Researcher: The target is RNA polymerase subunit sigma-24 from Pirellulaceae, possibly just one domain of it, and the binder is a 72-residue minibinder.

Target: MQESDVVRVLLEARIRLTVPIWSIVRESQAVEDIFQEVVLRALRQREQINDEGHLLAWSRTTAKNLAVDWLRQRGKSQVMDGGAMDRIWSISDDQAKGLSDRKDALRRCLKKMPERNREMIQLRYGEGLSCIEVAKQIGASLDAVYKRLSRAHRDLRRCVEGTLHGEVTQ

Starting design: MSEKDELIEFLRELAEYLGEQGVPKFAIELALDIIEEFEKEPDATEEELDELIAEVADIFYFAEDIQNEENQ

How does the binder sit?

Modeller: Its first helix lies against target I15, V19 and W22. The second meets target Y125, Y146 and H153. The third runs past target I91 and L106, with acidic side chains facing several target arginines. Every structure and outcome here comes from prediction, and no binding has been measured.

Researcher: The first trial swaps L to I at position 7 and E to R at position 70. L7 grazes target A84, and E70 lies against target Q122 and G126.

Modeller: It scores level with the parent, the best design so far, which stays. I7 rests on target A84, and R70 hydrogen-bonds to the backbone of target G126, for no net gain.

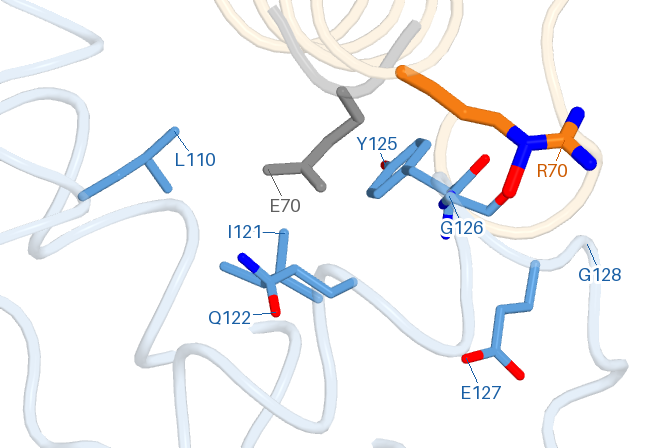
E to R at position 70 near target Q122, G126 and E127, with the old side chain gray, the new one orange and target residues blue. Only one of the repeated predictions is pictured each time, with dashes for its possible hydrogen bonds; only those that persist from model to model count as bonds in the text.

Researcher: What about Q to F at position 21 and E to D at position 29? Q21 makes a backbone hydrogen bond with target R14, and E29 brushes target Y146.

Modeller: The calculation is indifferent, so neither is kept. The pose shifts, F21 leans on target R14, and D29 forms a salt bridge with target R124, perhaps offsetting the lost hydrogen bond.

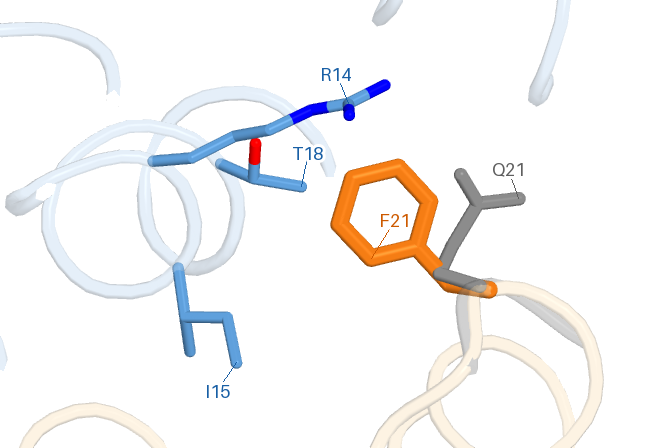
Q to F at position 21 near target R14, I15 and T18, with the old binder laid onto the new pose.

Researcher: Take Y to R at position 17 and I to K at position 53. Y17 sits against target W22, S28 and V31, and I53 against target A84 and R87.

Modeller: That is strongly disfavored by the calculation, and no reliable pose emerges. Both swaps put positive charge into packed sites, one beside a target arginine, so either could be responsible.

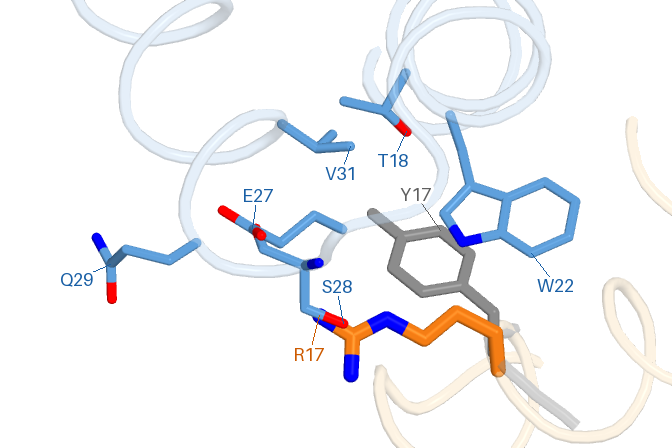
Y to R at position 17 near target W22, S28 and V31, with the variant laid onto the parent's pose.

Researcher: Now A to W at position 27, E to K at 55, F to M at 62 and E to N at 64. A27 and E55 skim target Y125 and R157, respectively. F62 nestles among target L106, H153, L156, R157 and V160. E64 hydrogen-bonds to the backbone of target residues 14 to 16 and pairs with R16.

Modeller: The set is predicted to destabilize the complex greatly. The binder shifts, W27 reaches target L106, M62 moves toward target R102 and K103, and N64 touches only target I15. Losing both the ring's pocket and the glutamate's bonds probably matters, though neither is isolated.

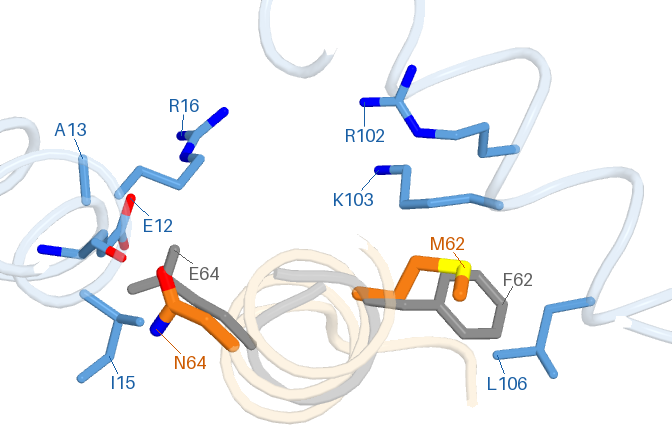
F to M at position 62 and E to N at position 64 near target I15, R16, K103 and L106, with the old binder laid onto the new pose.

Researcher: And L to F at position 14 with F to V at position 60? L14 contacts target V19 and W22, while F60 just reaches target I15.

Modeller: This scores below the parent. Both keep their partners, but binder Y17 loses target V31 and binder L18 loses target V19. The larger ring at 14 may disturb its neighbors, or the smaller valine may weaken the binder's own packing.

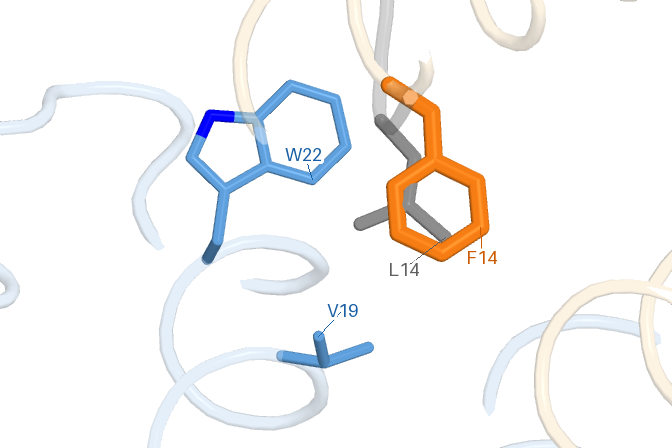
L to F at position 14 beside target V19 and W22.

Researcher: Consider E to Q at position 13, Y to F at 17, D to N at 65 and E to D at 69. E13 pairs with target R26, Y17 lies on target W22, D65 bridges to target R16 and R102, and E69 pairs with target R107 while touching L106 and L110.

Modeller: It is far inferior by the score. F17 keeps the tyrosine's contacts. Q13 retains a hydrogen bond to target R26, N65 loses both salt bridges, and D69 keeps its bridge without the packing. Removing charge opposite so many arginines is a plausible cause.

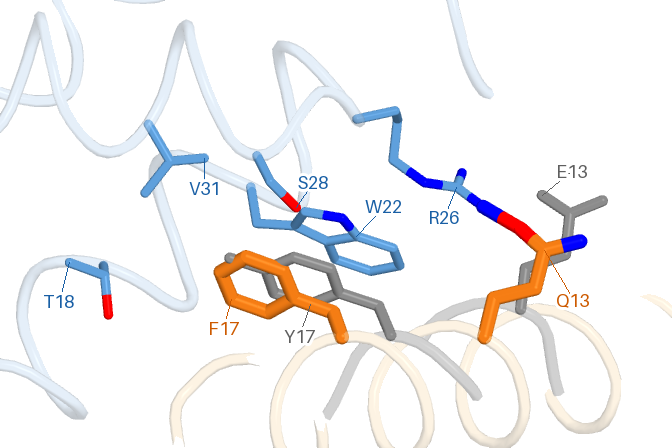
Y to F at position 17 and E to Q at position 13 near target W22, R26, S28 and V31.

Researcher: What of Y to S at position 17 and L to F at position 30? Y17 spans target W22, S28 and V31, and L30 touches target H153.

Modeller: The pair is computed to be unfavorable. F30 adds target Y125. S17 hydrogen-bonds to target W22 but gives up S28 and V31, suggesting that serine is too small for that surface.

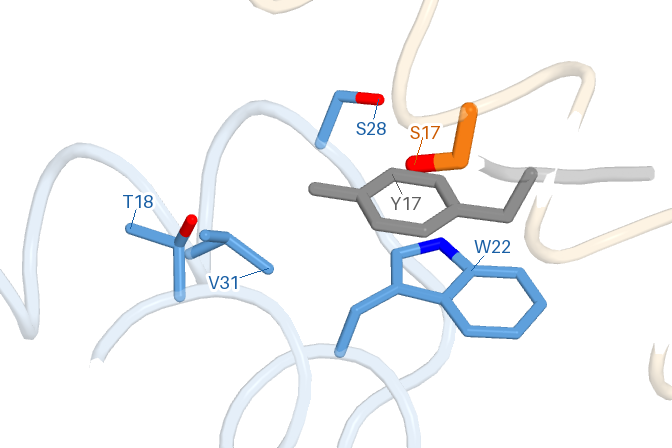
Y to S at position 17 near target W22, S28 and V31.

Researcher: Next comes K to D at position 25 with Y to F at position 61. K25 grazes target R124, and Y61 sits among target I15, R16, V19, I91 and Q95.

Modeller: This is predicted to stabilize the complex and becomes the parent. D25 meets target Y146, F61 adds target S92, and binder E70 gains a salt bridge to target R118. Dropping a hydroxyl may suit the largely nonpolar pocket, and removing a lysine near an arginine may help too.

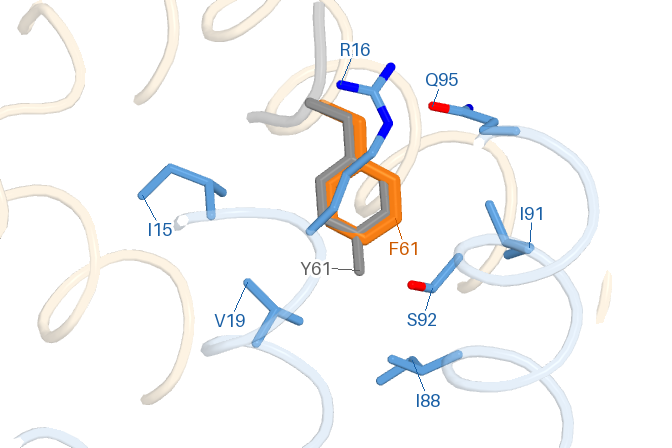
Y to F at position 61 among target I15, R16, V19, I91, S92 and Q95.

Researcher: Then E to D at position 29, L to M at 30, I to L at 53 and A to V at 57. In this parent, E29 touches target Y146, L30 target H153 and R154, and I53 target A84, R87 and I88. A57 skims target I91.

Modeller: The set scores above the parent, and all four carry forward. D29 stays on target Y146, M30 adds target S150, L53 lets go of target A84, and V57 lightly touches target I88 and I91. Binder F61 gains a backbone hydrogen bond with target R16. A better fit is plausible, but no single swap can be credited.

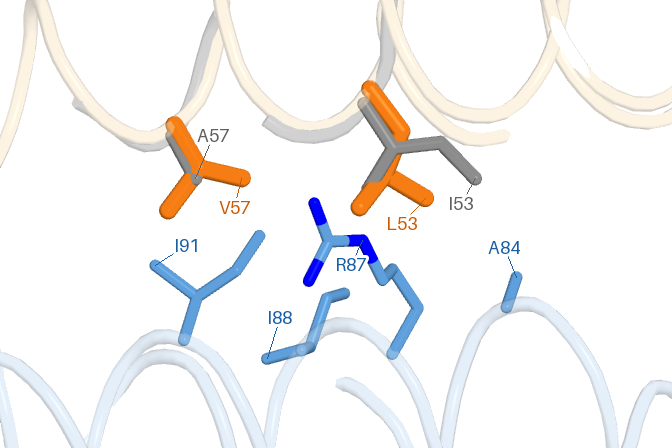
I to L at position 53 and A to V at position 57 near target A84, R87, I88 and I91.

Researcher: How about D to I at position 25 and M to N at position 30? D25 lies on target Y146, and M30 on target S150, H153 and R154.

Modeller: The score hardly moves, and the parent stays. I25 still touches target Y146, while N30 hydrogen-bonds to target S150 and R154. Both sites seem to accept polar or nonpolar side chains.

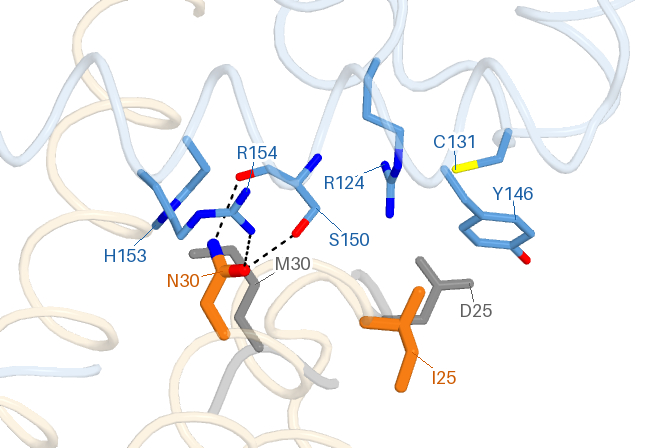
M to N at position 30 and D to I at position 25 near target Y146, S150, H153 and R154.

Researcher: Take F to R at position 62 and E to F at position 64. F62 fills the pocket by target L106 and L156, and E64 holds the backbone around target I15.

Modeller: The calculation disfavors it. R62 puts positive charge beside target R157 and loses target L106, H153 and V160. F64 touches target I15 but cannot accept the glutamate's hydrogen bonds. Either could explain the drop.

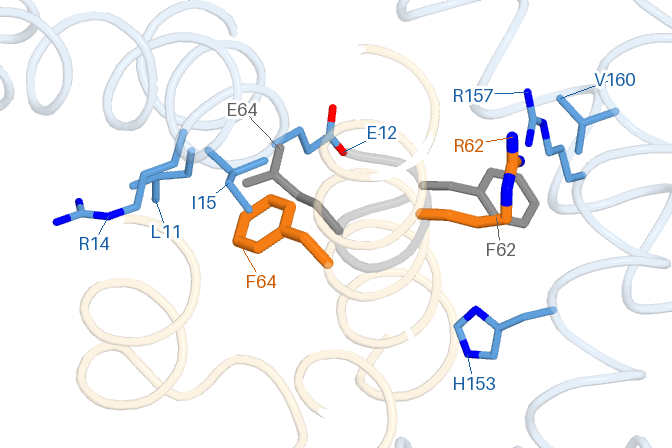
F to R at position 62 and E to F at position 64 near target R14, I15, H153 and R157.

Researcher: Now F to H at position 10, L to V at 18, L to M at 53 and F to H at 62. F10 contacts target W22, S23, R26 and I88, L18 target I15 and V19, and L53 target R87 and I88. F62 occupies its pocket.

Modeller: This scores far below the parent, and the pose changes. H10 leaves target W22 and hydrogen-bonds to R26, V18 scarcely reaches target V19, and M53 adds target I91. H62 moves toward target L99 and K103. Smaller or more polar side chains probably fill these nonpolar sites poorly.

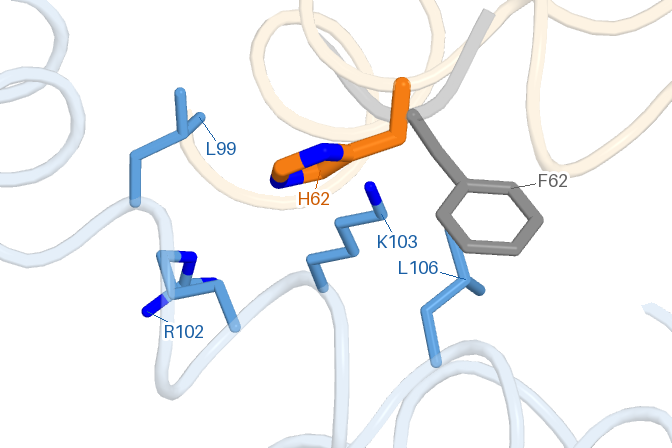
F to H at position 62 near target L99, R102, K103 and L106, with the old binder laid onto the new pose.

Researcher: What about L to K at position 18, D to E at 58, E to D at 64 and N to I at 68? L18 rests on target I15 and V19, and D58 bonds to target Q95 and R157. E64 and N68 hydrogen-bond to the target backbone, N68 at E12.

Modeller: Together they are computed to be very unfavorable. K18 makes only glancing contact, E58 turns to target R102, and I68 lies by target Q122 and Y125. D64 loses the hydrogen bonds and salt bridge despite keeping its charge, so reach may matter there.

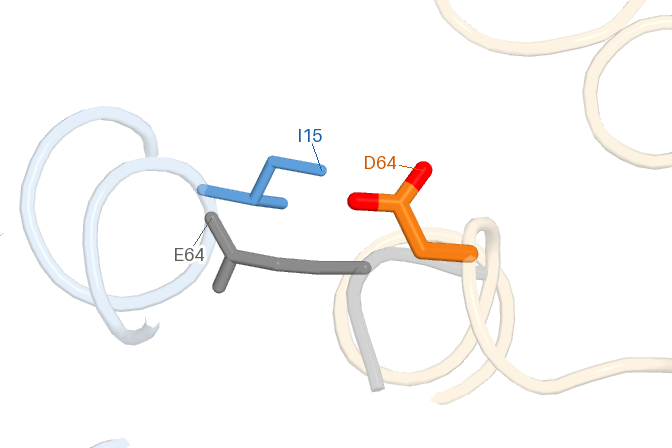
E to D at position 64 beside target I15, with the old binder laid onto the new pose.

Researcher: Consider E to F at position 13, E to T at 20, Q to F at 21 and E to G at 64. E13 pairs with target R26, E20 brushes target S28, and Q21 and E64 both hydrogen-bond to target R14.

Modeller: It is inferior by the score. F13 touches target W22 without the salt bridge, T20 has no lasting contact, and F21 lies on target R14, I15 and T18. G64 has no side chain to hold the target backbone. Added packing apparently fails to replace the polar bonds.

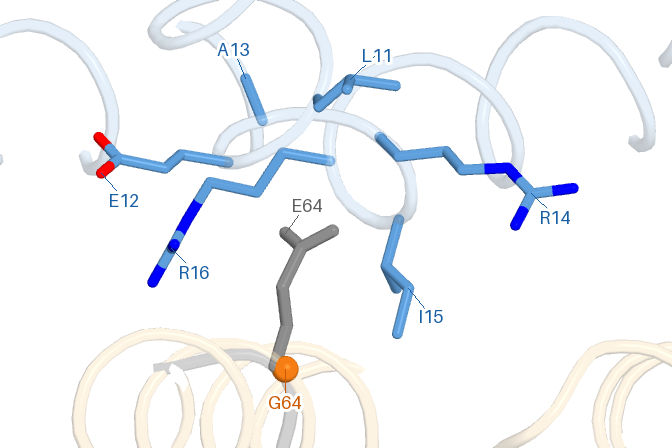
E to G at position 64 near target R14, I15 and R16.

Researcher: And L to R at position 14 with D to E at position 65? L14 sits on target V19 and W22, and D65 bridges to target R16 and R102.

Modeller: A large destabilization is predicted. The binder shifts, its R14 loses target W22, and E65 pairs with target K103 instead. Charge on a nonpolar patch, a longer acid, or both may displace it.

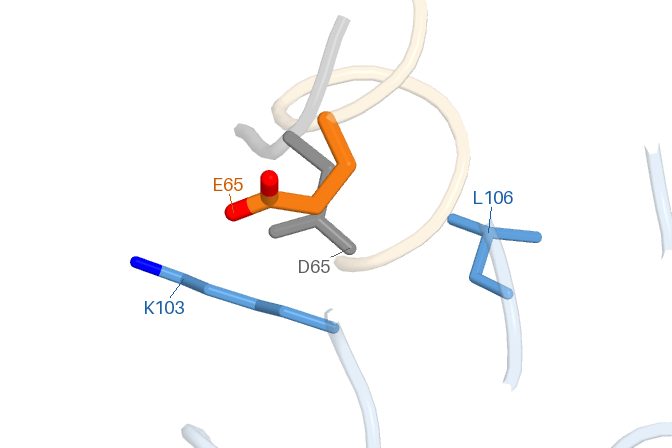
D to E at position 65 near target K103 and L106, with the old binder laid onto the new pose.

Researcher: Take F to M at position 10, Y to F at 17, D to E at 58 and I to L at 66. F10 and Y17 both touch target W22, D58 bonds to target Q95 and R157, and I66 contacts target L106, Y125 and L156.

Modeller: It ties with the parent, which stays. M10 and F17 remain on target W22, E58 loses its bonds, and L66 adds target L110 and I121. Either the swaps are all tolerated or their effects cancel.

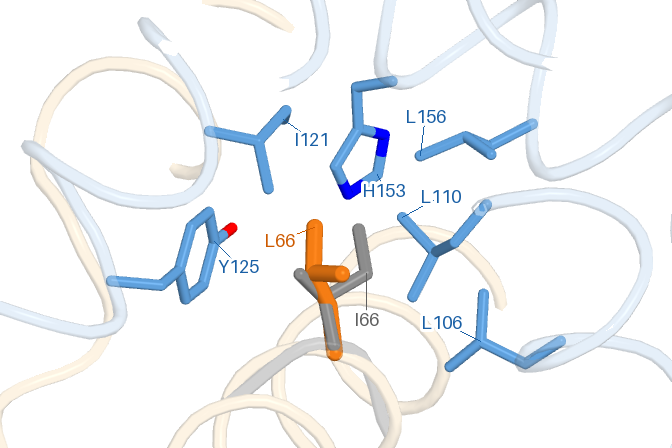
I to L at position 66 among target L106, L110, I121, Y125 and L156.

Researcher: What of E to Q at position 6 and Y to F at position 17? E6 sits near the like charge of target D81, and Y17 covers target W22, S28 and V31.

Modeller: The prediction is essentially unchanged, so neither is kept. Q6 grazes target M80, and F17 keeps the same partners. The hydroxyl at 17 looks dispensable, which points to the other swaps in the sixth trial's loss.

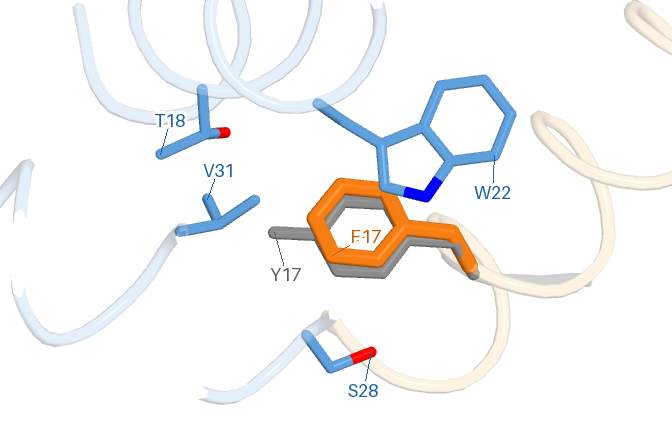
Y to F at position 17 near target W22, S28 and V31.

Researcher: Which design is best overall?

Modeller: The ninth trial's, which scores far above the start and has a confidently predicted interface. It carries D25, D29, M30, L53, V57 and F61.

Final design: MSEKDELIEFLRELAEYLGEQGVPDFAIDMALDIIEEFEKEPDATEEELDELLAEVVDIFFFAEDIQNEENQ

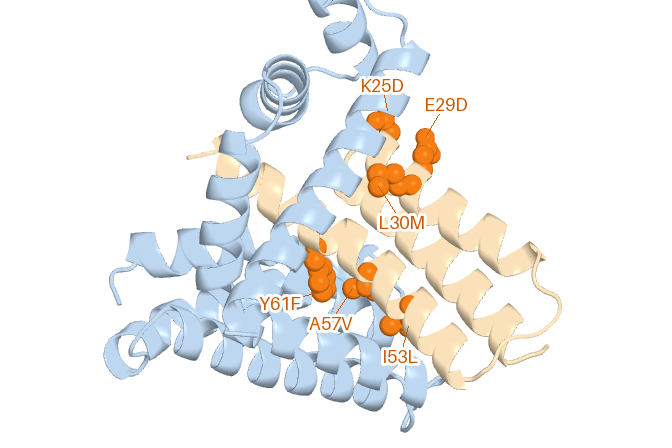
The whole final complex, with the target pale blue, the binder pale orange and side chains that differ from the start as orange spheres.

Researcher: So what does this target want from a binder?

Modeller: The swaps come in groups, so single positions are inferred. The predictions favor phenylalanine at binder position 61, between target V19 and I91, and at 62, by target L106 and L156. They favor leucines at 14 and 18, an aromatic ring at 17, and nonpolar side chains at 10, 53 and 66. Binder F26 lies on target Y125 and Y146 but is never varied.

They also favor glutamate at binder position 64 for the backbone around target I15, aspartate at 65 for target R16 and R102, and probably glutamates at 13 and 69. Binder positions 25 and 30 look more forgiving. The calculation disfavors designs that put positive charge at 14, 17, 18, 53 or 62, give up the ring at 17 or 62, or change the charge or length of the acids at 64 and 65.